User: The target is an acyl carrier protein from Actinomycetes, possibly just one domain of it, and the binder is an 86-residue minibinder.

Target: MTKINLDDVRRLLRESAGVDESIDLDGDVGDLEFQDLGYDSLAVLELTARIEQEYGVKVREDDVTELTTPARLVDYVNRHVVVP

Starting binder: SPFSREELMAIFEELVRRLLELLKDPSTTLSEVRRLVREYQKIFKASGDKRIMRKLNRAMKLIIEVYLNPKRKEQLEGDFEEVIND

Predicted starting complex, target first:
């Protein structure tokens, strides 16, 4: 099982919803809210679905509202990776 | 919200029909799907009905999963019926 990092989130955001040209996604975005980066709840839902497929984890729909920043998403996913 | 729970369900079923029609075209992009879903999301958010919002999110997730694994499209209509009836 591979752990996720912030660069993986950056890649997935670019692949899914794209990137607002005014936003430096390669910058210090870990603690910025997804909505401030231009991603609404549907974009975050798509991101979590892509993470589920790529990392083999389950992201509960009820938890998505708490995954407000890239850093929180990374922490959530890494807590739910199965430890051998 | 000006809509009763029954009216919200009728609107959700309309969305499902429009999504299925839109997805008949294999060239339909996920961005086009998101735009349609956002129209209905505005209505459902304004209603304050958390149950209809969960149904919306489940429907959208099912579509995303089809884009990630096209074989799942065979099950989509049945899966939408389960969302409607849940």
């Amino acid at each position: 099982m591979t752990k996720i990092n912030l660069d993986d989130v950056r890649r997935l955001l670019r692949e899914s919803a794209g990137v607002d040209e005014s936003i430096d996604l390669d910058g210090d975005v870990g603690d910025l809210e997804f909505q401030d980066l231009g991603y609404d709840s549907l974009a975050v839902l798509e991101l979590t679905a892509r993470i589920e497929q790529e990392y083999g984890v389950k992201v509960r729909e009820d938890d998505v509202t708490e995954l407000t920043t890239p850093a929180r998403l990374v922490d959530y996913v890494n807590r739910h990776v199965v430890v051998p | 919200s000006p809509f009763s729970r029954e009216e919200l369900m009728a609107i959700f079923e309309e969305l499902v029909r429009r999504l299925l029609e839109l997805l008949k075209d294999p060239s339909t992009t996920l961005s086009e799907v998101r735009r349609l879903v956002r129209e209905y999301q505005k209505i459902f958010k304004a209603s304050g009905d958390k149950r209809i919002m969960r149904k919306l999110n489940r429907a959208m997730k099912l579509i995303i999963e089809v884009y990630l694994n096209p074989k799942r499209k065979e099950q989509l209509e049945g899966d939408f019926e389960e969302v409607i009836n849940d």

Where is the site?

Reply: It centres on the target's helical residues Ser41, Leu42, Leu45, Glu46, Ala49 and Arg50, beside the loop residue Asp40. The binder faces it with helices 2 and 3. All structures and outcomes here are computed, not measured. Each design is compared with the reference, the best design so far.

User: Is the L68Q design expected to bind less well than the starting reference?

Reply: Yes, weaker binding is predicted. The binder's Leu68, in helix 3, rests against the target's Ala49, Arg50 and Gln53. With glutamine, no reliable pose emerges, perhaps because a polar amide suits that patch poorly.

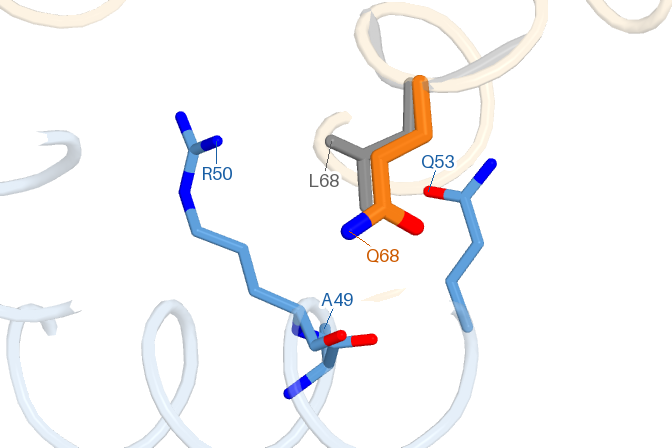
L68Q, overlaid on the earlier pose, with the old side chain gray, the new orange, and target Ala49, Arg50 and Gln53 blue. Here and below, any dashes link polar atoms that lie close in one sampled model; the discussion ignores those that don't recur across predictions.

User: True or false: K61R strengthens predicted binding.

Reply: False; predicted binding is essentially unchanged. In helix 3, arginine keeps lysine's salt bridge to the target's Glu52. It also reaches the target's Ala49, but the binder's Ile64 loses that contact.

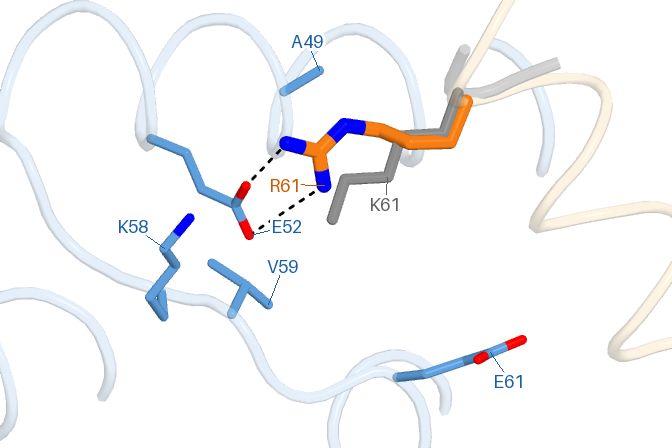
K61R with target Ala49, Glu52 and Lys58.

User: If the reference acquires Q41E+N57F, which way does modelled binding move?

Reply: Upward, the predictions say, and this becomes the reference. In helix 2, Glu41 keeps glutamine's hydrogen bond to the target's Ser41, and a carboxylate is a strong acceptor. In helix 3, Phe57 only grazes the target's Leu45, much as asparagine does. The binder's Arg34 switches its salt bridge from the target's Glu46 to Asp40, and the binder's Met60 gains the target's Ser41 and Leu42. This design cannot separate the two substitutions.

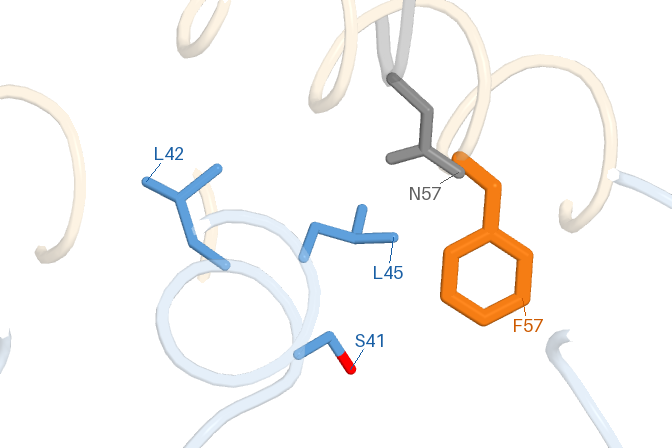
N57F with target Ser41, Leu42 and Leu45.

User: Is E41T predicted to bind less well than the new reference?

Reply: Yes, weaker binding is expected. The hydrogen bond to the target's Ser41 disappears, and threonine, probably too short, finds no lasting partner.

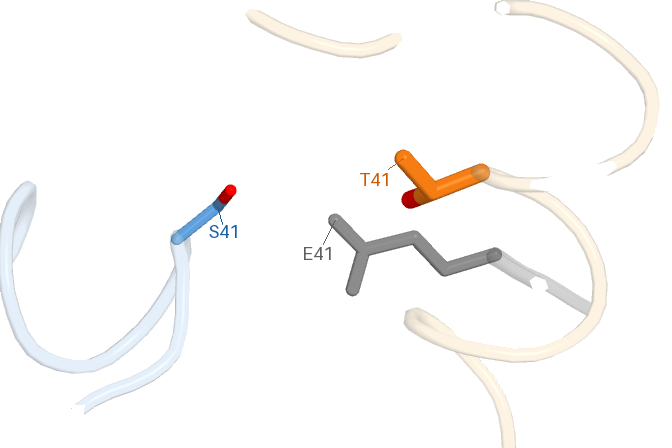
E41T with target Ser41.

User: True or false: R34K+K61V strengthens computed binding.

Reply: False; predicted binding is much weaker, and the model cannot place the binder with confidence. In the reference, helix 2's Arg34 pairs with the target's Asp40 and lies against Leu42, while the binder's Lys61 hardly engages. That makes R34K the likelier cause, though it is not isolated here.

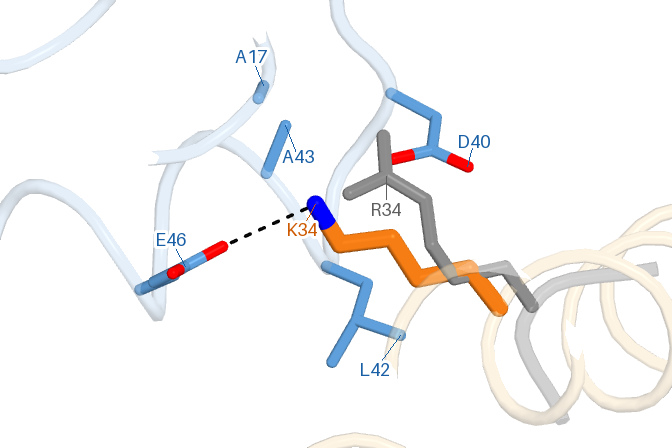
R34K with target Asp40 and Leu42.

User: Suppose the reference acquires I64V. Where does predicted binding go?

Reply: Upward, by prediction, so I64V joins the reference. In helix 3, isoleucine contacts the target's Leu42 and Glu46, whereas valine contacts Leu45 and Glu46. The smaller side chain may let the helices settle differently: the binder's Leu30 and Arg34 now reach the target's Ala17, and the binder's Ile63 meets the target's Leu42.

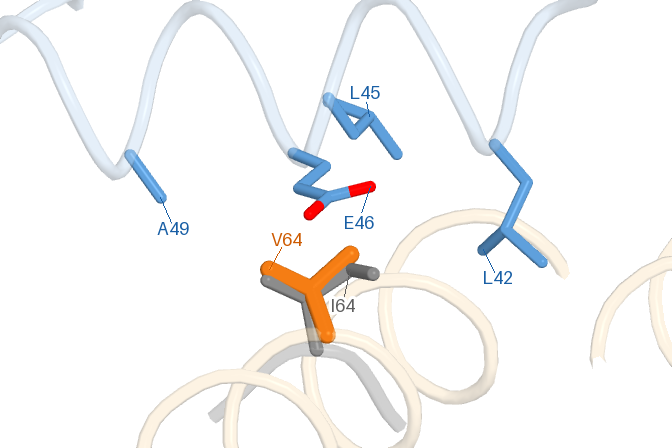
I64V with target Leu42, Leu45 and Glu46.

User: Is weaker binding expected from R34K alone?

Reply: Yes, far weaker binding is predicted. Lysine keeps the salt bridge to the target's Asp40 and the contact with Leu42, but loses the hydrogen bond to Ala17's backbone. Charge alone seems insufficient; arginine's longer reach and broad guanidinium can serve several partners at once.

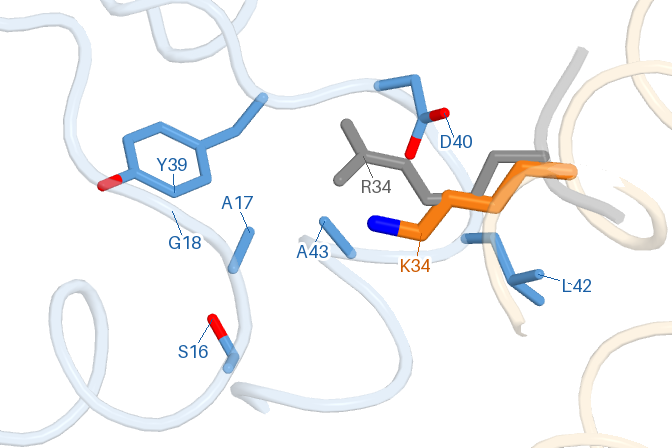
R34K with target Ala17, Asp40 and Leu42.

User: True or false: E41Y+F57R strengthens modelled binding.

Reply: False; computed binding drops sharply, with no dependable pose. The pair replaces both the carboxylate bonded to the target's Ser41 and the ring that now lies against the target's Leu45, Glu61 and Val64. Either loss could be responsible.

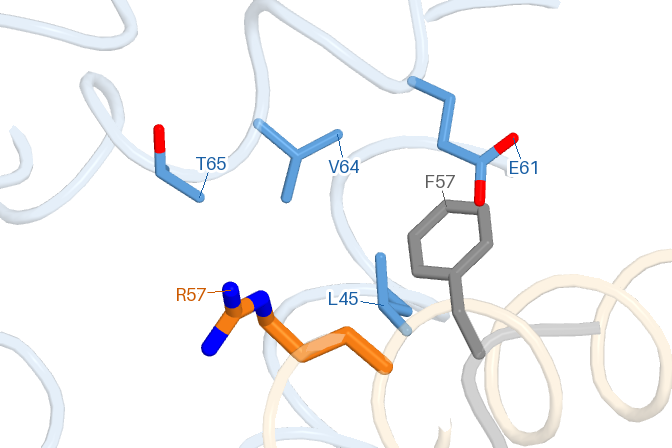
F57R with target Leu45, Glu61 and Val64.

User: What direction would computed binding take with E41Q+L68V?

Reply: Steeply downward in the predictions, and the pose is uncertain. Glutamine removes the charge facing the target's Ser41, while valine shortens the side chain touching the target's Arg50. Their separate effects are unknown.

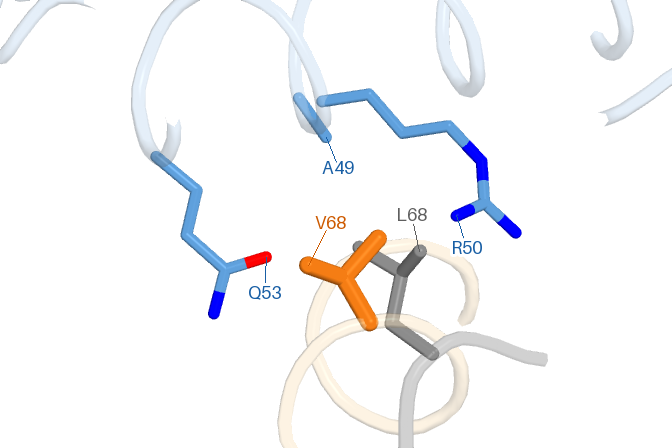
L68V with target Ala49, Arg50 and Gln53.

User: Is M60K expected to bind less well than the reference?

Reply: No, comparable binding is predicted. Met60, in helix 3, covers the target's Ser41, Leu42 and Leu45. Lysine's hydrocarbon stem keeps both leucine contacts, and it hydrogen-bonds to that serine. The reference keeps methionine.

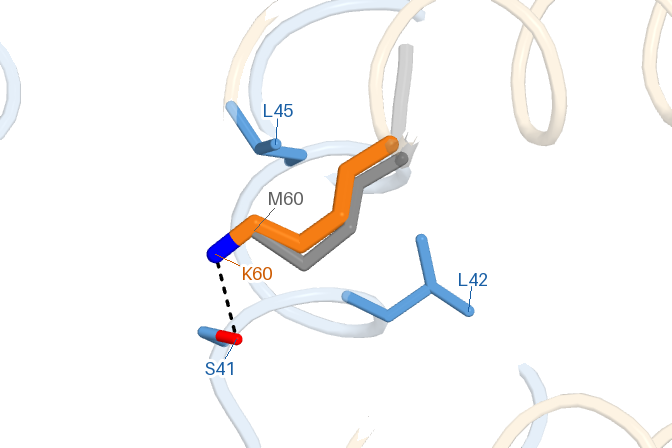
M60K with target Ser41, Leu42 and Leu45.

User: True or false: E41T+M60S is predicted to strengthen binding.

Reply: False; predicted binding is far weaker, and no arrangement is convincing. E41T alone already loses the bond to the target's Ser41, and serine is probably too small to cover the target's Leu42 and Leu45.

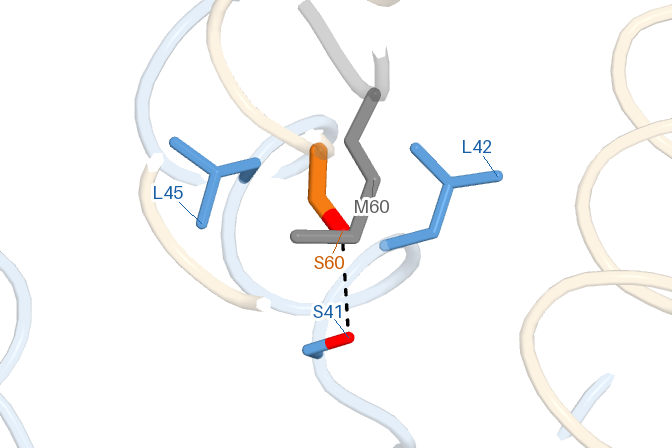
M60S with target Ser41, Leu42 and Leu45.

User: And if the reference acquires M60I?

Reply: Predicted binding stays about flat. Isoleucine loses the target's Ser41 but still covers Leu42 and Leu45, which may be this position's main job. Other contacts shuffle without net benefit.

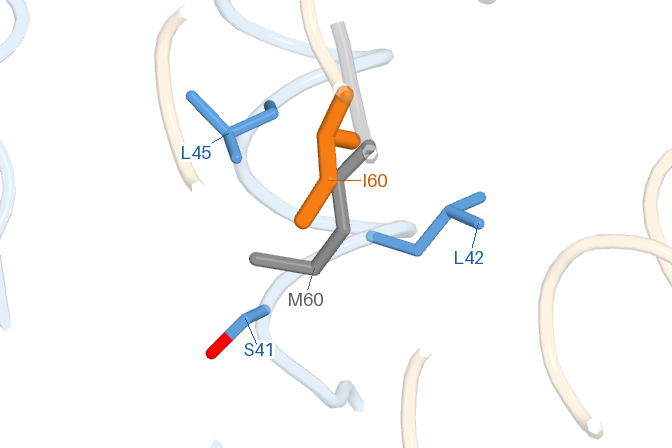
M60I with target Ser41, Leu42 and Leu45.

User: Is L68Q expected to weaken the current reference?

Reply: Yes, weaker binding is again predicted. Leucine leans on the target's Arg50, whereas glutamine only skims Ala49, Arg50 and Gln53. Both results suggest a preference for a nonpolar side chain here.

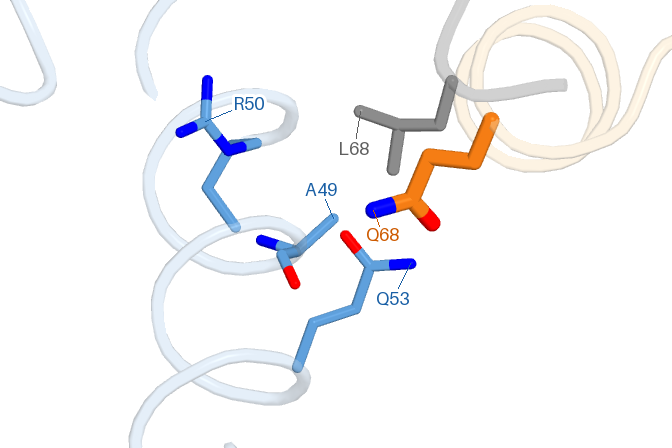
L68Q with target Ala49, Arg50 and Gln53.

User: True or false: R34P strengthens predicted binding.

Reply: False; modelled binding is much weaker. Proline still touches the target's Leu42 but forfeits the Asp40 salt bridge and the Ala17 hydrogen bond. It may also distort helix 2.

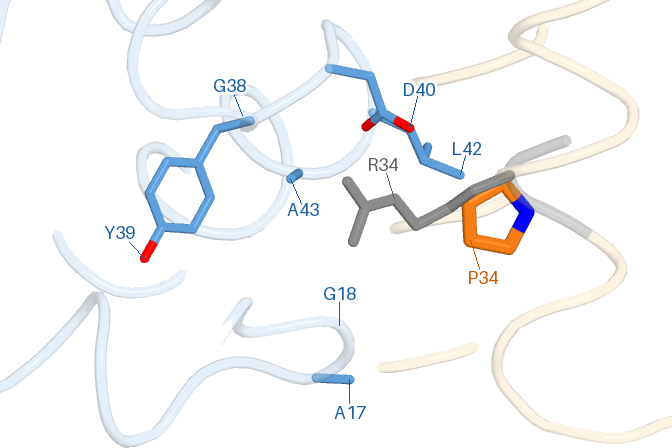
R34P with target Ala17, Asp40 and Leu42.

User: Which way would R34Q move modelled binding?

Reply: Far downward, by prediction. Glutamine offers the target's Asp40 a neutral hydrogen bond in place of a salt bridge and misses Ala17. The binder's Arg38 also loses contact with that aspartate. Position 34 seems to need both arginine's charge and its shape.

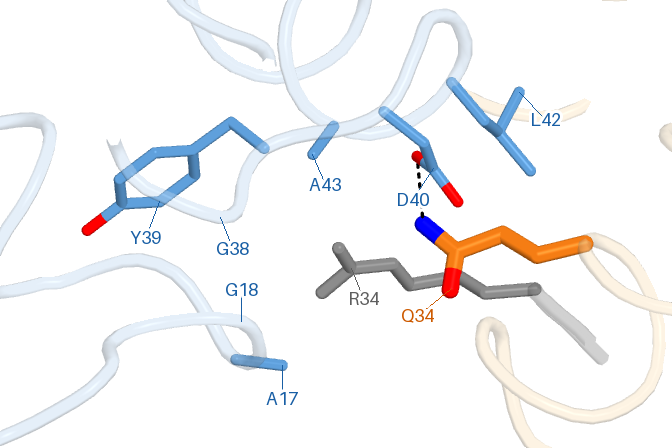
R34Q with target Ala17, Asp40 and Leu42.

User: Is L30F+L68V predicted to bind less well than the reference?

Reply: No, comparable binding is expected, and the reference stands. In helix 2, Phe30 keeps leucine's contact with the target's Ala17 and adds Leu42 and Glu46. Val68 retains the target's Arg50 and adds Gln53. The binder's Arg34 loses its bond to the target's Ala17, so gains and losses may cancel.

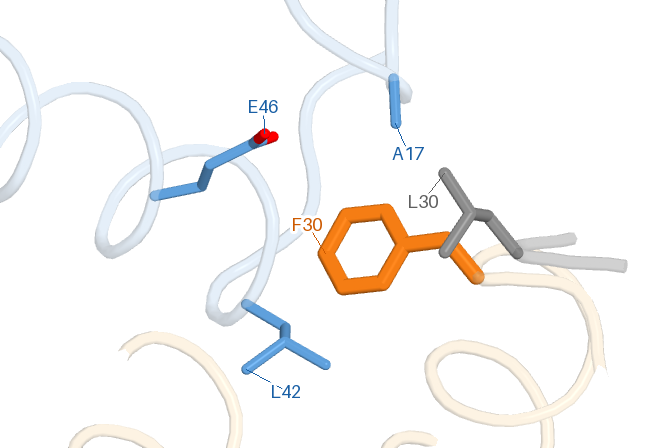
L30F with target Ala17, Leu42 and Glu46.

User: True or false: M60E strengthens computed binding.

Reply: False; predicted binding falls a long way. Like lysine, glutamate touches the target's Leu42 and Leu45 and hydrogen-bonds to Ser41, so these contacts don't explain the drop. A negative charge may be unwelcome against leucines on an already acidic surface.

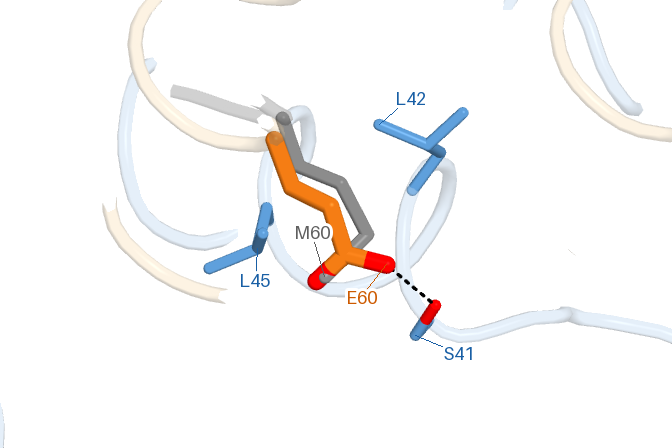
M60E with target Ser41, Leu42 and Leu45.

User: If the reference acquires F57N, where is binding expected to go?

Reply: Sharply downward, the predictions say. Phenylalanine sits against the target's Leu45, Glu61 and Val64, while asparagine merely brushes that area. This reversion isolates position 57 and suggests that the ring's nonpolar bulk matters, at least in this reference.

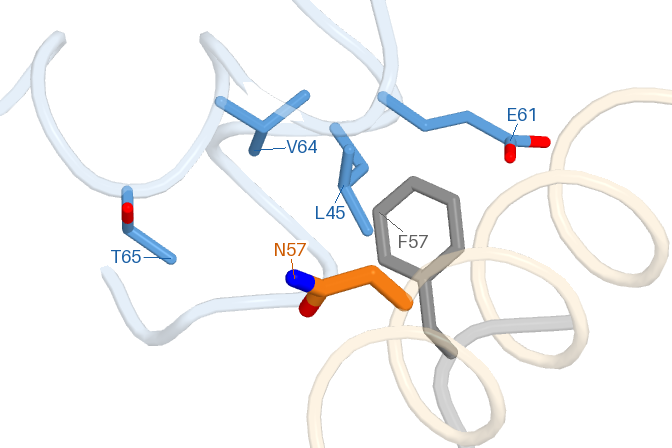
F57N with target Leu45, Glu61 and Val64.

User: Is Y67R expected to bind less well than the reference?

Reply: No; much better binding is predicted, and it becomes the reference. In helix 3, tyrosine scarcely reaches the target's Glu46, but arginine lies along it and forms a salt bridge. That pairing apparently outweighs repulsion from the target's nearby Arg50. The binder's Leu68 also gains the target's Ala49, while the binder's Arg34 now bonds to the backbone of the target's Gly38 instead of Ala17.

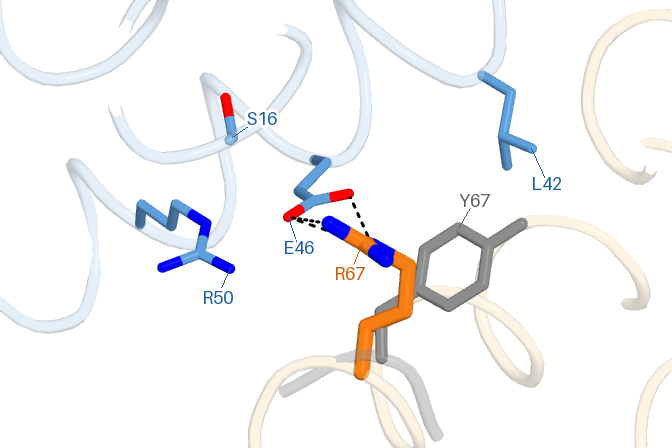
Y67R with target Leu42, Glu46 and Arg50.

User: Which design is best overall?

Reply: The one carrying Q41E+N57F+I64V+Y67R. Its modelled interface is confident, and its predicted binding is far better than the starting design's.

Final binder: SPFSREELMAIFEELVRRLLELLKDPSTTLSEVRRLVREYEKIFKASGDKRIMRKLFRAMKLIVEVRLNPKRKEQLEGDFEEVIND

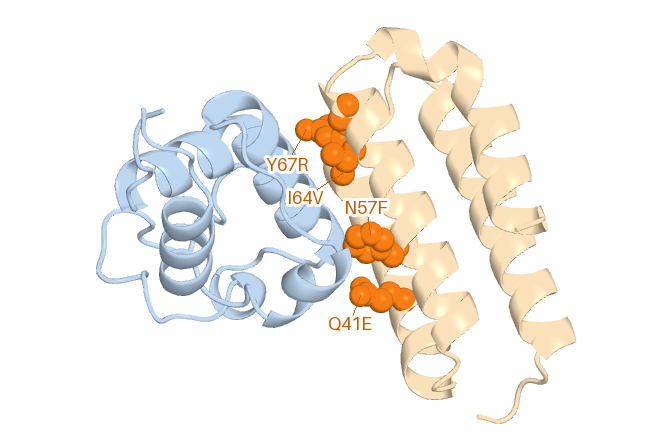
The final complex, with the target pale blue, the binder pale orange and the side chains that differ from the start as orange spheres.

User: What does this target want from a binder?

Reply: The predictions favor nonpolar cover for the target's Leu42 and Leu45, flanked by arginines that pair with its acids. The binder's Arg34 and Arg38 meet the target's Asp40, and its Arg67 meets the target's Glu46. Binder position 41 does well with glutamate, hydrogen-bonded to the target's Ser41.

Along the binder's helix 3, they favor phenylalanine at 57, valine over isoleucine at 64, and a nonpolar residue such as leucine at 68. Position 60 accepts methionine, isoleucine or lysine, all with enough hydrocarbon to cover the target's leucines.

They disfavor lysine, glutamine or proline at binder position 34, threonine at 41, asparagine at 57, glutamate at 60 and glutamine at 68.